An aspartate on one helix of the target, a PqqD family protein from Pseudomonas, met two loops of the starting antibody at once, hydrogen-bonding to a serine in one and lying against a phenylalanine in the other. The structures and binding effects described here, however believable, were all computed and never measured.

Target: MPHLAANSHVIRSPELIATEMDGDIVMMHVRSGQYFGISGVGPRLWALLERPMTIEQMTNTIVSEYKVDEQTCRGDILIFVQALLDQGAAQII

Starting antibody Fv: VH: QVQLVQSGAEVKKPGASVKVSCKASGYTNTSYSMNWVRQAPGQGLEWMGDIKSFTGLIQYDKKFQGRVTMTRDTSISTAYMELSRLRSDDTAVYYCARADIDYEEPGKNEVWGQGTTVTVSS VL: DIQMTQSPSFLSASVGDRVTITCRASQGISNKLAWYQQKPEKAPKRLIYAASNLDSGVPSRFSGSGSGTEFTLTISSLQPEDFATYYCQQSYSVPYTFGQGTKLEIK

Backbone model:
């Protein structure tokens, strides 16, 4: 599993095909054909990962756009990014 | 305290679909994971997938991919699991299980529904 | 997929006994391990999360230890209500697999 450090920069993987459907995102890993989905705040986080981002940068953006407390937001973003890394949907650079 | 109440037992023919509901009652935080787990008669527990409440991330065990859809309707605090193209070996008790997302204590405050028996008979 | 193997699959013990159940992961899972108790016709109940943390309301006779690939659930003095099937589950990597279970019966 990729190790996510405080200053790690994460970007979405170029090896995935992602399609937006009614505000949700369906992603497919080209080699495996495996699908998974993102809804809620997830699509915004996915868009942020178009460029290299740290957890702090993502957290700051989301708390500026949504009514959510910073500590909770940071924790949920950490879990989200780690899940993307584990599934190969994102990578550390 | 959160309680999870699932829809009633179902009897289905092979090739049909089933949609199980899981309604949460009580006050809930905004961040949790809703898991679906099944148990065939006399067998162990099998994780099927989950949905994260804040980010909306949905993950399936690949053995069910293409046949399972997990959704939720937040307006009525209800999660759903739909399994299509049913086979006799899909006969099982289906459980929903909710755990709070807490990055310091992951999975804290876990609650299970009572289970929904789905019987697929030919 | 990470495979979880419990040992033993079946255990017979008496009230008051100390019981140890082990769970081995096919690869390292850090401390991402939970223990569940399930009685017949009932939903599972989590006893321990993150390898060693007791869930709320779980008696202190239950304890968990281990990290990496080897994990242990210990019941220090069996009570009549402890006869059940026990499962471990890893939450390190999707799919979050369970062990095959350990049925603990009264001797």
């Amino acid at each position: 599993m990729p190790h996510l450090a405080a200053n790690s920069h994460v970007i979405r993987s170029p090896e995935l095909i992602a399609t937006e459907m009614d505000g949700d995102i369906v992603m497919m890993h080209v080699r495996s054909g495996q699908y998974f989905g993102i809804s809620g705040v997830g699509p915004r986080l996915w868009a942020l990962l178009e460029r290299p981002m740290t957890i702090e940068q993502m957290t700051n953006t989301i708390v500026s756009e949504y009514k959510v407390d910073e500590q909770t937001c940071r924790g949920d973003i950490l879990i989200f990014v780690q899940a993307l890394l584990d599934q190969g949907a994102a990578q550390i650079i | 305290q959160v309680q999870l109440v699932q829809s009633g037992a179902e009897v289905k023919k092979p090739g049909a679909s089933v949609k199980v509901s899981c309604k949460a009652s009580g006050y809930t935080n905004t961040s949790y994971s809703m898991n679906w787990v099944r148990q065939a008669p006399g067998q162990g527990l099998e994780w099927m997938g989950d949905i994260k409440s804040f980010t909306g991330l949905i993950q399936y065990d690949k053995k069910f991919q293409g046949r399972v859809t997990m959704t939720r309707d937040t307006s009525i605090s209800t999660a759903y699991m739909e399994l299509s193209r049913l086979r006799s070996d899909d006969t099982a008790v289906y459980y929903c299980a909710r755990a709070d997302i807490d990055y310091e204590e992951p999975g804290k405050n876990e609650v299970w529904g009572q289970g929904t028996t789905v019987t697929v008979s030919s | 997929d990470i495979q979880m193997t419990q040992s033993p699959s079946f255990l017979s013990a008496s009230v008051g006994d100390r019981v140890t159940i082990t769970c081995r992961a096919s690869q390292g899972i850090s401390n991402k391990l939970a223990w569940y108790q399930q009685k017949p016709e009932k939903a599972p109940k989590r006893l321990i999360y993150a390898a060693s943390n007791l869930d709320s309301g779980v008696p202190s006779r239950f304890s968990g230890s281990g990290s990496g690939t080897e994990f242990t659930l210990t019941i220090s003095s069996l009570q009549p209500e402890d006869f059940a099937t026990y499962y471990c589950q890893q939450s390190y990597s999707v799919p979050y697999t369970f062990g095959q279970g350990t049925k603990l019966e009264i001797k």

Numbering runs sequentially along each chain. Antibody residues are marked heavy or light; all others belong to the target.

## Round 1: heavy 55 and 59

Heavy T55Y and Q59L, both in CDR-H2, decreased predicted affinity. Heavy Thr55 had made a backbone hydrogen bond with target Gly42 and rested against Phe80, while heavy Gln59 had hydrogen-bonded to Gln87. The variant could not be placed reliably. Either the bulky ring or the lost amide may have been responsible.

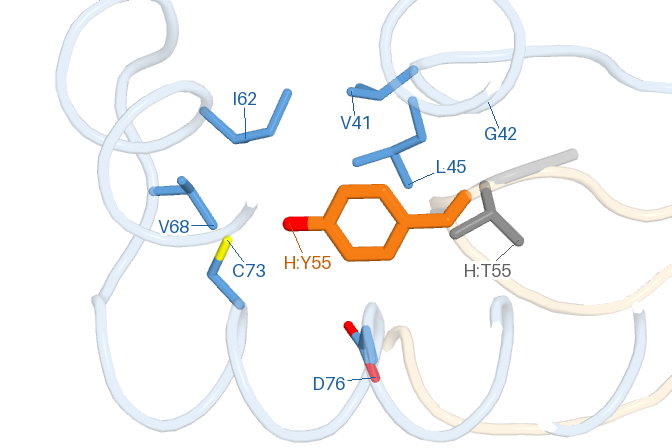
Heavy T55Y is shown near target Val41, Gly42, Leu45 and Asp76, with the old side chain gray, the new one orange and target residues blue. Dashes in these pictures mark polar contacts in a single prediction; the discussion ignores those that don't recur across predictions.

## Round 2: heavy 104 and 105

With heavy E104D and E105T in CDR-H3, predicted affinity was essentially unchanged, and the starting design remained the current lead. Neither glutamate had held a steady contact. Heavy Asp104 gained a hydrogen bond to target Gln71 and heavy Tyr103 reached Leu78, while heavy Thr105 found no partner. The added contacts brought no evident benefit.

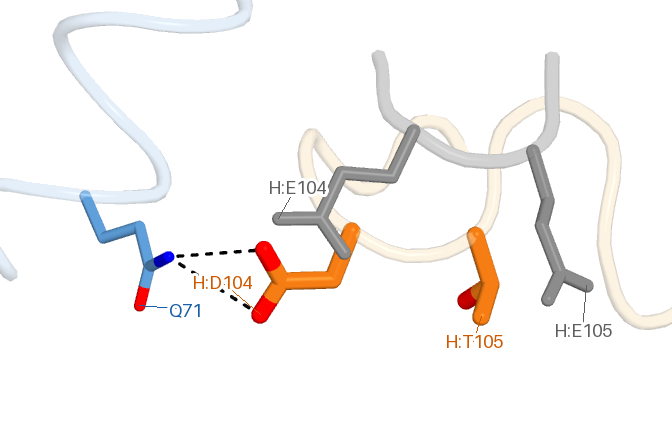
Heavy E104D and E105T are shown with target Gln71.

## Round 3: heavy 54

Heavy F54K came out far behind in the prediction. This CDR-H2 phenylalanine had nestled among target Val41, Ile62, Val68 and Asp76, its backbone bonded to that of Val41. With lysine, no dependable binding arrangement emerged. The largely hydrophobic pocket probably disfavored a polar replacement, despite the aspartate nearby.

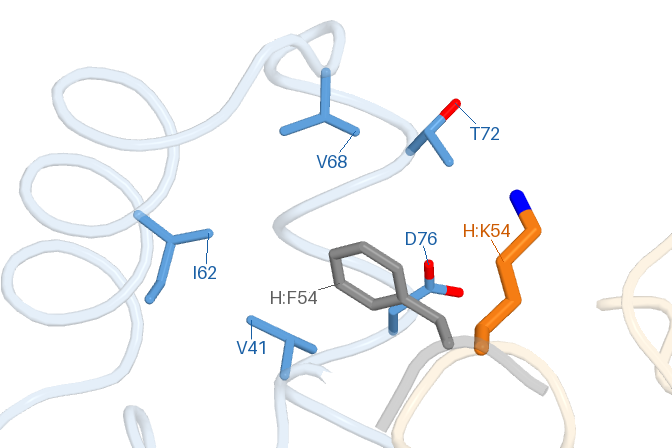
Heavy F54K is shown among target Val41, Ile62, Val68 and Asp76.

## Round 4: heavy 58 and 102

Heavy I58L and D102E increased predicted affinity, and both entered the current lead. In CDR-H2, leucine kept isoleucine's packing and backbone hydrogen bond with target Gly37. Heavy position 102 had no lasting contact before or after, and heavy Tyr103 lost its contact with Gly75. These contacts did not explain the gain, and neither substitution could be credited alone.

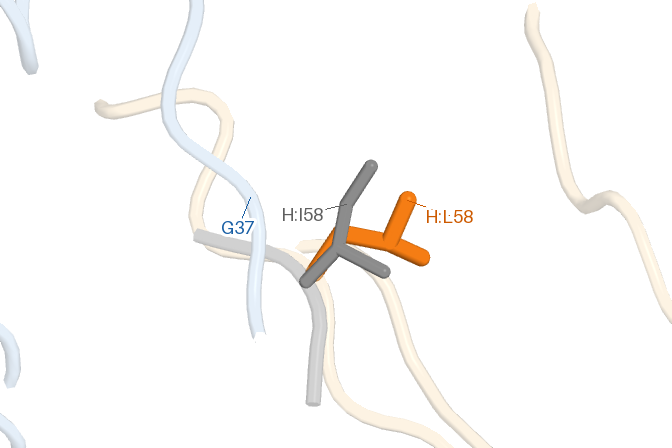
Heavy I58L is shown beside target Gly37.

## Round 5: heavy 56 and 57

Pairing heavy G56K with L57Y decreased predicted affinity sharply. Heavy Gly56 had only grazed target Gly37, Ile38 and Ser39, and heavy Leu57 had brushed Phe36, Gly37 and Ala83. The variant's placement was uncertain. Light contact need not mean spare room: larger side chains may have crowded CDR-H2 away from the target strand.

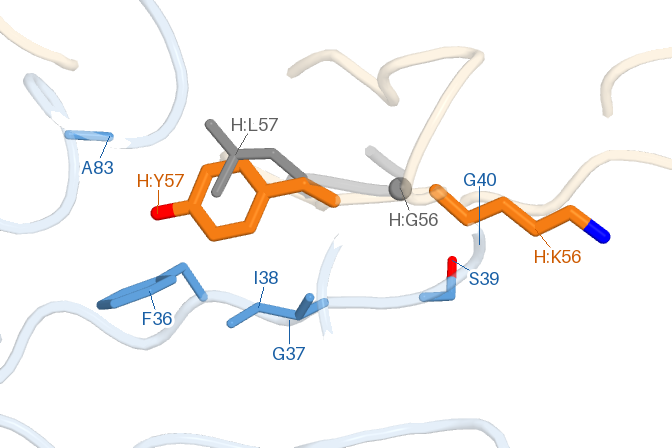
Heavy G56K and L57Y are overlaid on the earlier design's pose, near target Phe36, Gly37, Ser39 and Ala83.

## Round 6: heavy 105

Heavy E105T, now alone, came out about level in the prediction and was not kept. Neither glutamate nor threonine engaged the target consistently, which suggested that this CDR-H3 charge mattered little.

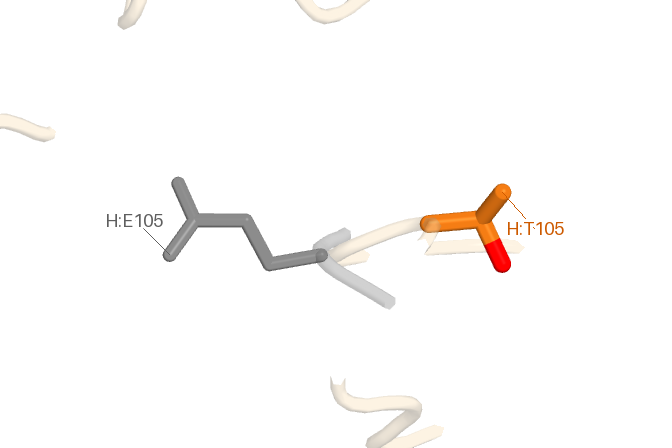
Heavy E105T is shown with no target residue close enough to draw.

## Round 7: heavy 54

After heavy F54H, predicted affinity decreased greatly. Phenylalanine's contacts with target Val41, Ile62, Val68 and Asp76 gave way to a complex too uncertain to interpret. Histidine is aromatic but smaller and more polar. Taken with the lysine result, this suggested that the pocket needed hydrophobic bulk, and that a ring alone was insufficient.

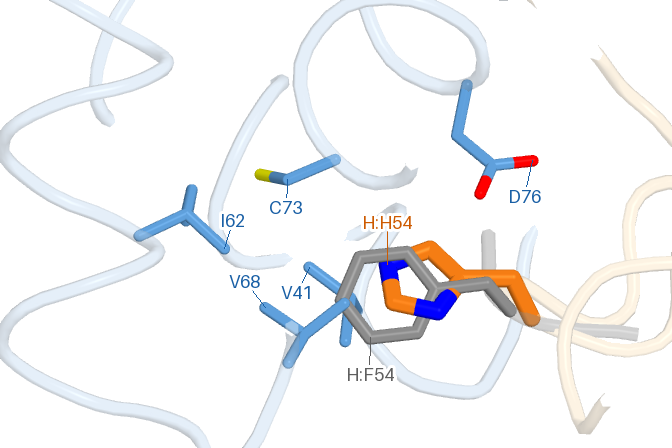
Heavy F54H is overlaid on the earlier design's pose, among target Val41, Ile62, Val68 and Asp76.

## Round 8: heavy 31

The CDR-H1 substitution heavy S31D came out behind the current lead in the prediction. Serine had hydrogen-bonded to target Asp76. Aspartate instead lay against Thr72 and brought its negative charge close to Asp76. Trading a hydrogen bond for repulsion between carboxylates was the likely cost.

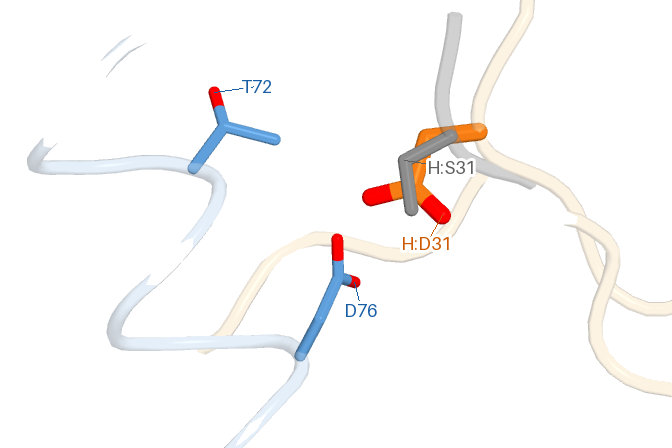
Heavy S31D is shown with target Thr72 and Asp76.

## Round 9: heavy 55 and 58

Heavy T55L with L58M produced a large decrease in predicted affinity. In the current lead, heavy Thr55 made backbone hydrogen bonds with target Ser39 and Gly42 and fitted against Leu45, Asp76 and Phe80, while heavy Leu58 paired with Gly37. The variant had no trustworthy placement. Leucine may have overfilled threonine's niche, though the methionine could also have contributed.

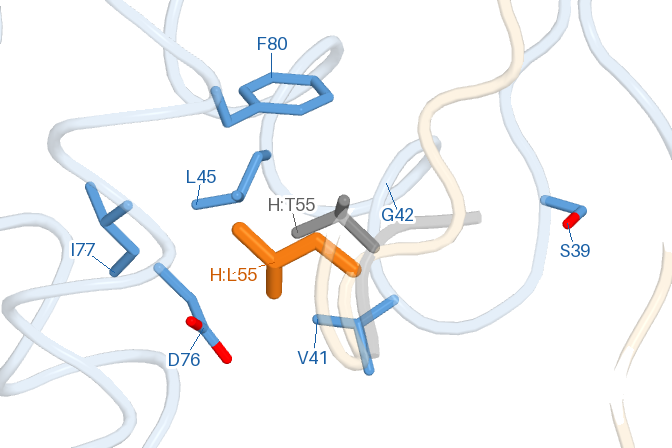
Heavy T55L is shown near target Ser39, Gly42, Leu45, Asp76 and Phe80.

## Round 10: heavy 55 and 56

Heavy T55G and G56T, which swapped two neighbors, left the design far behind in the prediction. The original pair had lain along target Gly37 to Gly42, with the threonine also touching Phe80; the swapped pair could not be positioned with confidence. The exchange plausibly emptied one niche while putting a side chain where the turn needed glycine.

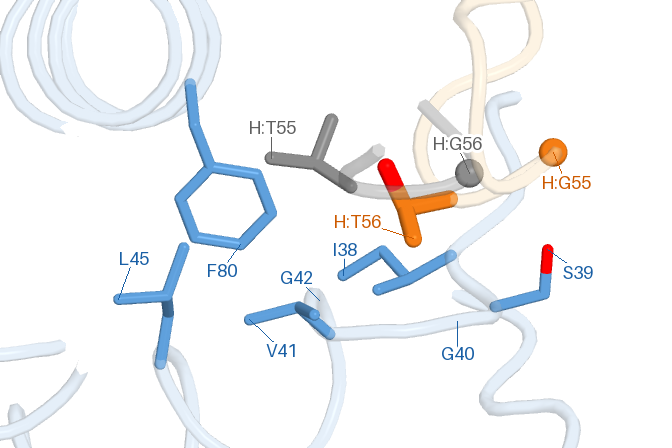
Heavy T55G and G56T are overlaid on the earlier design's pose, near target Ile38, Ser39, Gly42 and Phe80.

## Round 11: heavy 52 and 99

Heavy K52Y and A99V came out ahead in the prediction, and both were carried forward. In CDR-H2, lysine had scarcely reached target Ile79, whereas tyrosine settled against it. Heavy position 99, in CDR-H3, made no steady contact in either form. Covering a hydrophobic side chain with a ring offered a reasonable explanation, but an indirect effect of the valine remained possible.

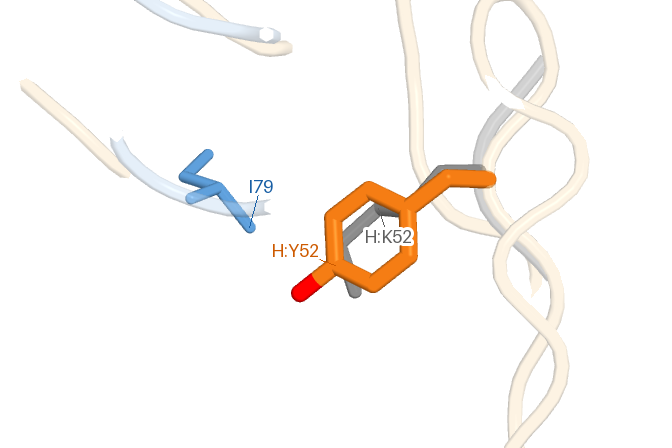
Heavy K52Y is shown beside target Ile79.

## Round 12: heavy 55 and light 92

When heavy T55K was combined with light Y92L, predicted affinity decreased steeply. Heavy Thr55 had bonded to the backbone of target Ser39 and Gly42 and touched Asp76 and Phe80; light Tyr92, in CDR-L3, had leaned on Met1. No reliable complex resulted. A long, charged lysine probably suited the confined site poorly, although its effect was not separated from the light-chain substitution.

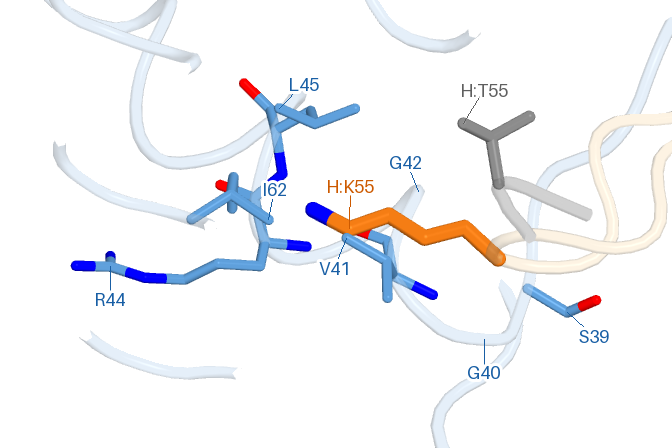
Heavy T55K is overlaid on the earlier design's pose, near target Ser39, Gly42, Arg44 and Leu45.

## Round 13: heavy 59 and light 93

Heavy Q59F and light S93V fell far behind the current lead in the prediction. Glutamine had only skimmed target Phe36 and Ala83, while phenylalanine pressed against both and against Gln87. Light Val93 made faint new contacts with Met1 and Gln87, and light Val94 also met Gln87. However, heavy Phe54 lost Ile62. The extra packing may have come at the price of seating that ring less well.

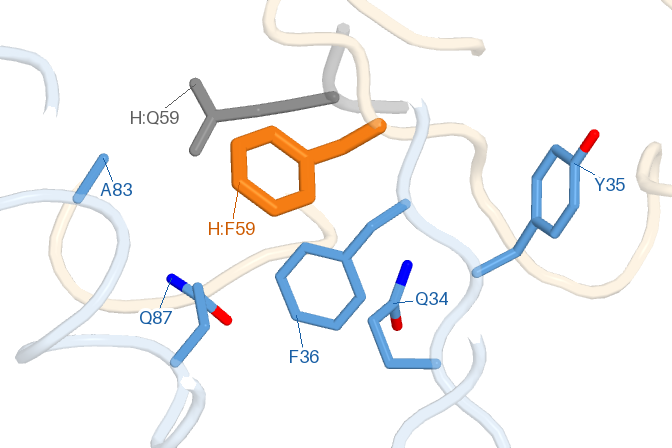
Heavy Q59F is shown with target Phe36, Ala83 and Gln87.

## Round 14: heavy 101

Heavy I101V increased predicted affinity and became part of the current lead. This CDR-H3 isoleucine had rested on target Asp76 and Ile79; valine kept both contacts and added Gly75. Being one carbon smaller, it perhaps let the loop sit closer to the helix, where the target's glycine presented no side chain.

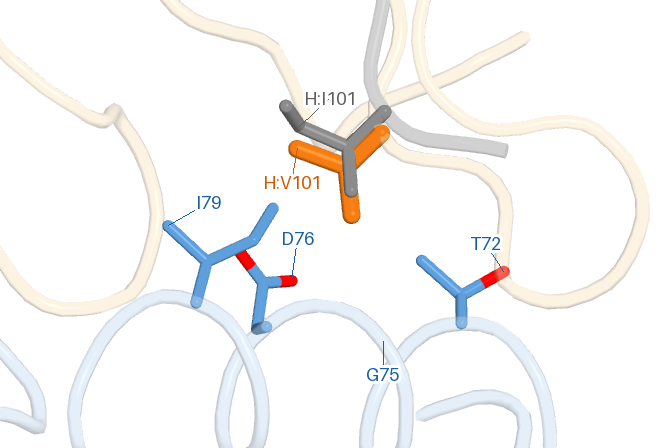
Heavy I101V is shown against target Gly75, Asp76 and Ile79.

## Round 15: heavy 55

Heavy T55M alone greatly decreased predicted affinity. Threonine had provided backbone bonds to target Ser39 and Gly42 and contact with Phe80, but with methionine the binding geometry was unresolved. This isolated substitution supported the inference that the site could not accommodate a long side chain.

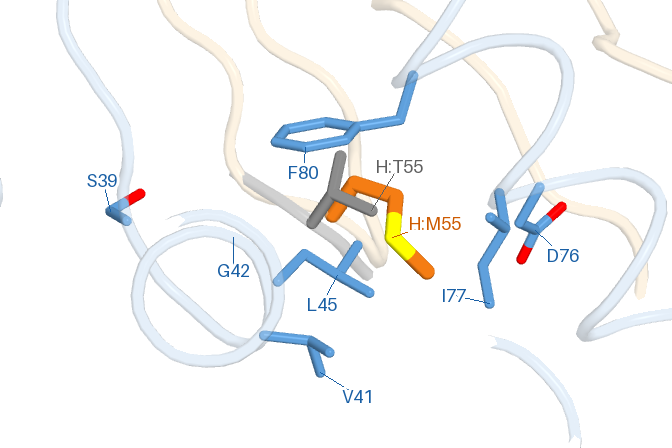
Heavy T55M is shown near target Ser39, Gly42, Leu45 and Phe80.

## Round 16: heavy 55 and 58

Together, heavy T55V and L58E came out far behind in the prediction. Valine kept target Gly42 and Phe80 and added Leu45 and Asp76, but lost the backbone bond to Ser39, while heavy Gly56 gained a bond to that serine. Glutamate preserved leucine's contacts with Gly37. Elsewhere, heavy Leu57 lost Ala83 and heavy Val101 lost Gly75. Since valine matches threonine in size, the missing hydroxyl or the new charge seemed likelier causes than crowding.

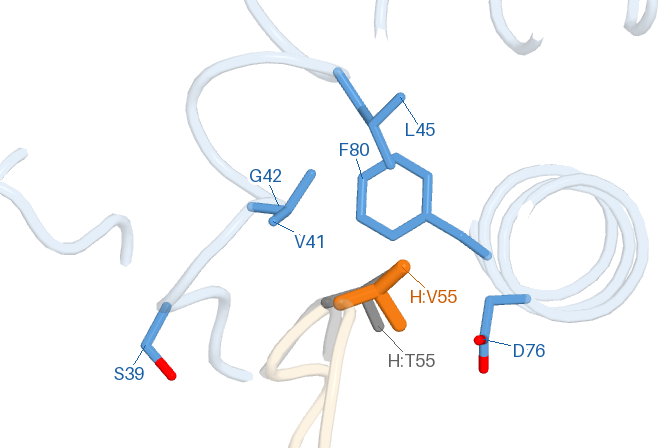
Heavy T55V is shown near target Ser39, Gly42, Leu45, Asp76 and Phe80.

## What the predictions favored

The best design was that of round 14. It carried heavy K52Y, I58L, A99V, I101V and D102E, and came out far ahead of the start in the prediction.

Final design: VH: QVQLVQSGAEVKKPGASVKVSCKASGYTNTSYSMNWVRQAPGQGLEWMGDIYSFTGLLQYDKKFQGRVTMTRDTSISTAYMELSRLRSDDTAVYYCARVDVEYEEPGKNEVWGQGTTVTVSS VL: DIQMTQSPSFLSASVGDRVTITCRASQGISNKLAWYQQKPEKAPKRLIYAASNLDSGVPSRFSGSGSGTEFTLTISSLQPEDFATYYCQQSYSVPYTFGQGTKLEIK

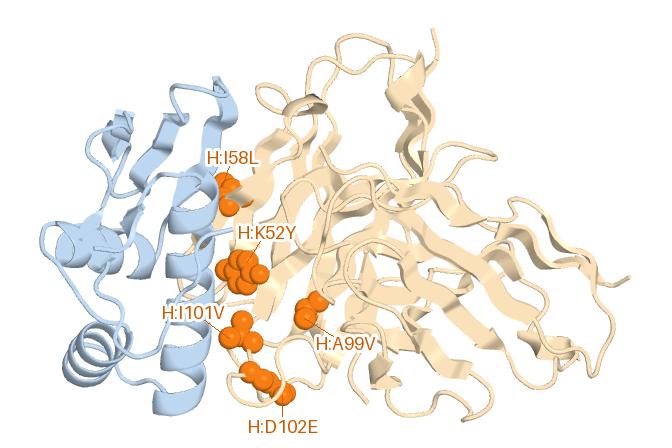
The whole final complex is shown with the target pale blue, the antibody pale orange and side chains that differ from the start as orange spheres.

The modelled interface rested on heavy CDR-H2, whose backbone paired with target Gly37, Ser39, Val41 and Gly42. The predictions favored a hydrophobic ring at heavy 54 for the pocket of Val41, Ile62 and Val68, and a compact threonine at heavy 55 beside Phe80. On the weaker evidence of paired substitutions, they also favored heavy Gly56, Leu57, Leu58 and Gln59.

Along the target helix, they favored a neutral hydrogen-bond donor at heavy 31 for Asp76, a small hydrophobic residue at heavy 101 and probably an aromatic one at heavy 52 over Ile79. Heavy Tyr103, framework residues such as heavy Gln65, and light Tyr92 completed the contact surface.

The predictions disfavored polar replacements for heavy Phe54, added bulk at heavy 55 to 57, and a negative charge at heavy 31 facing Asp76. Extra contacts alone did not reliably increase predicted affinity, particularly when existing packing was lost in exchange.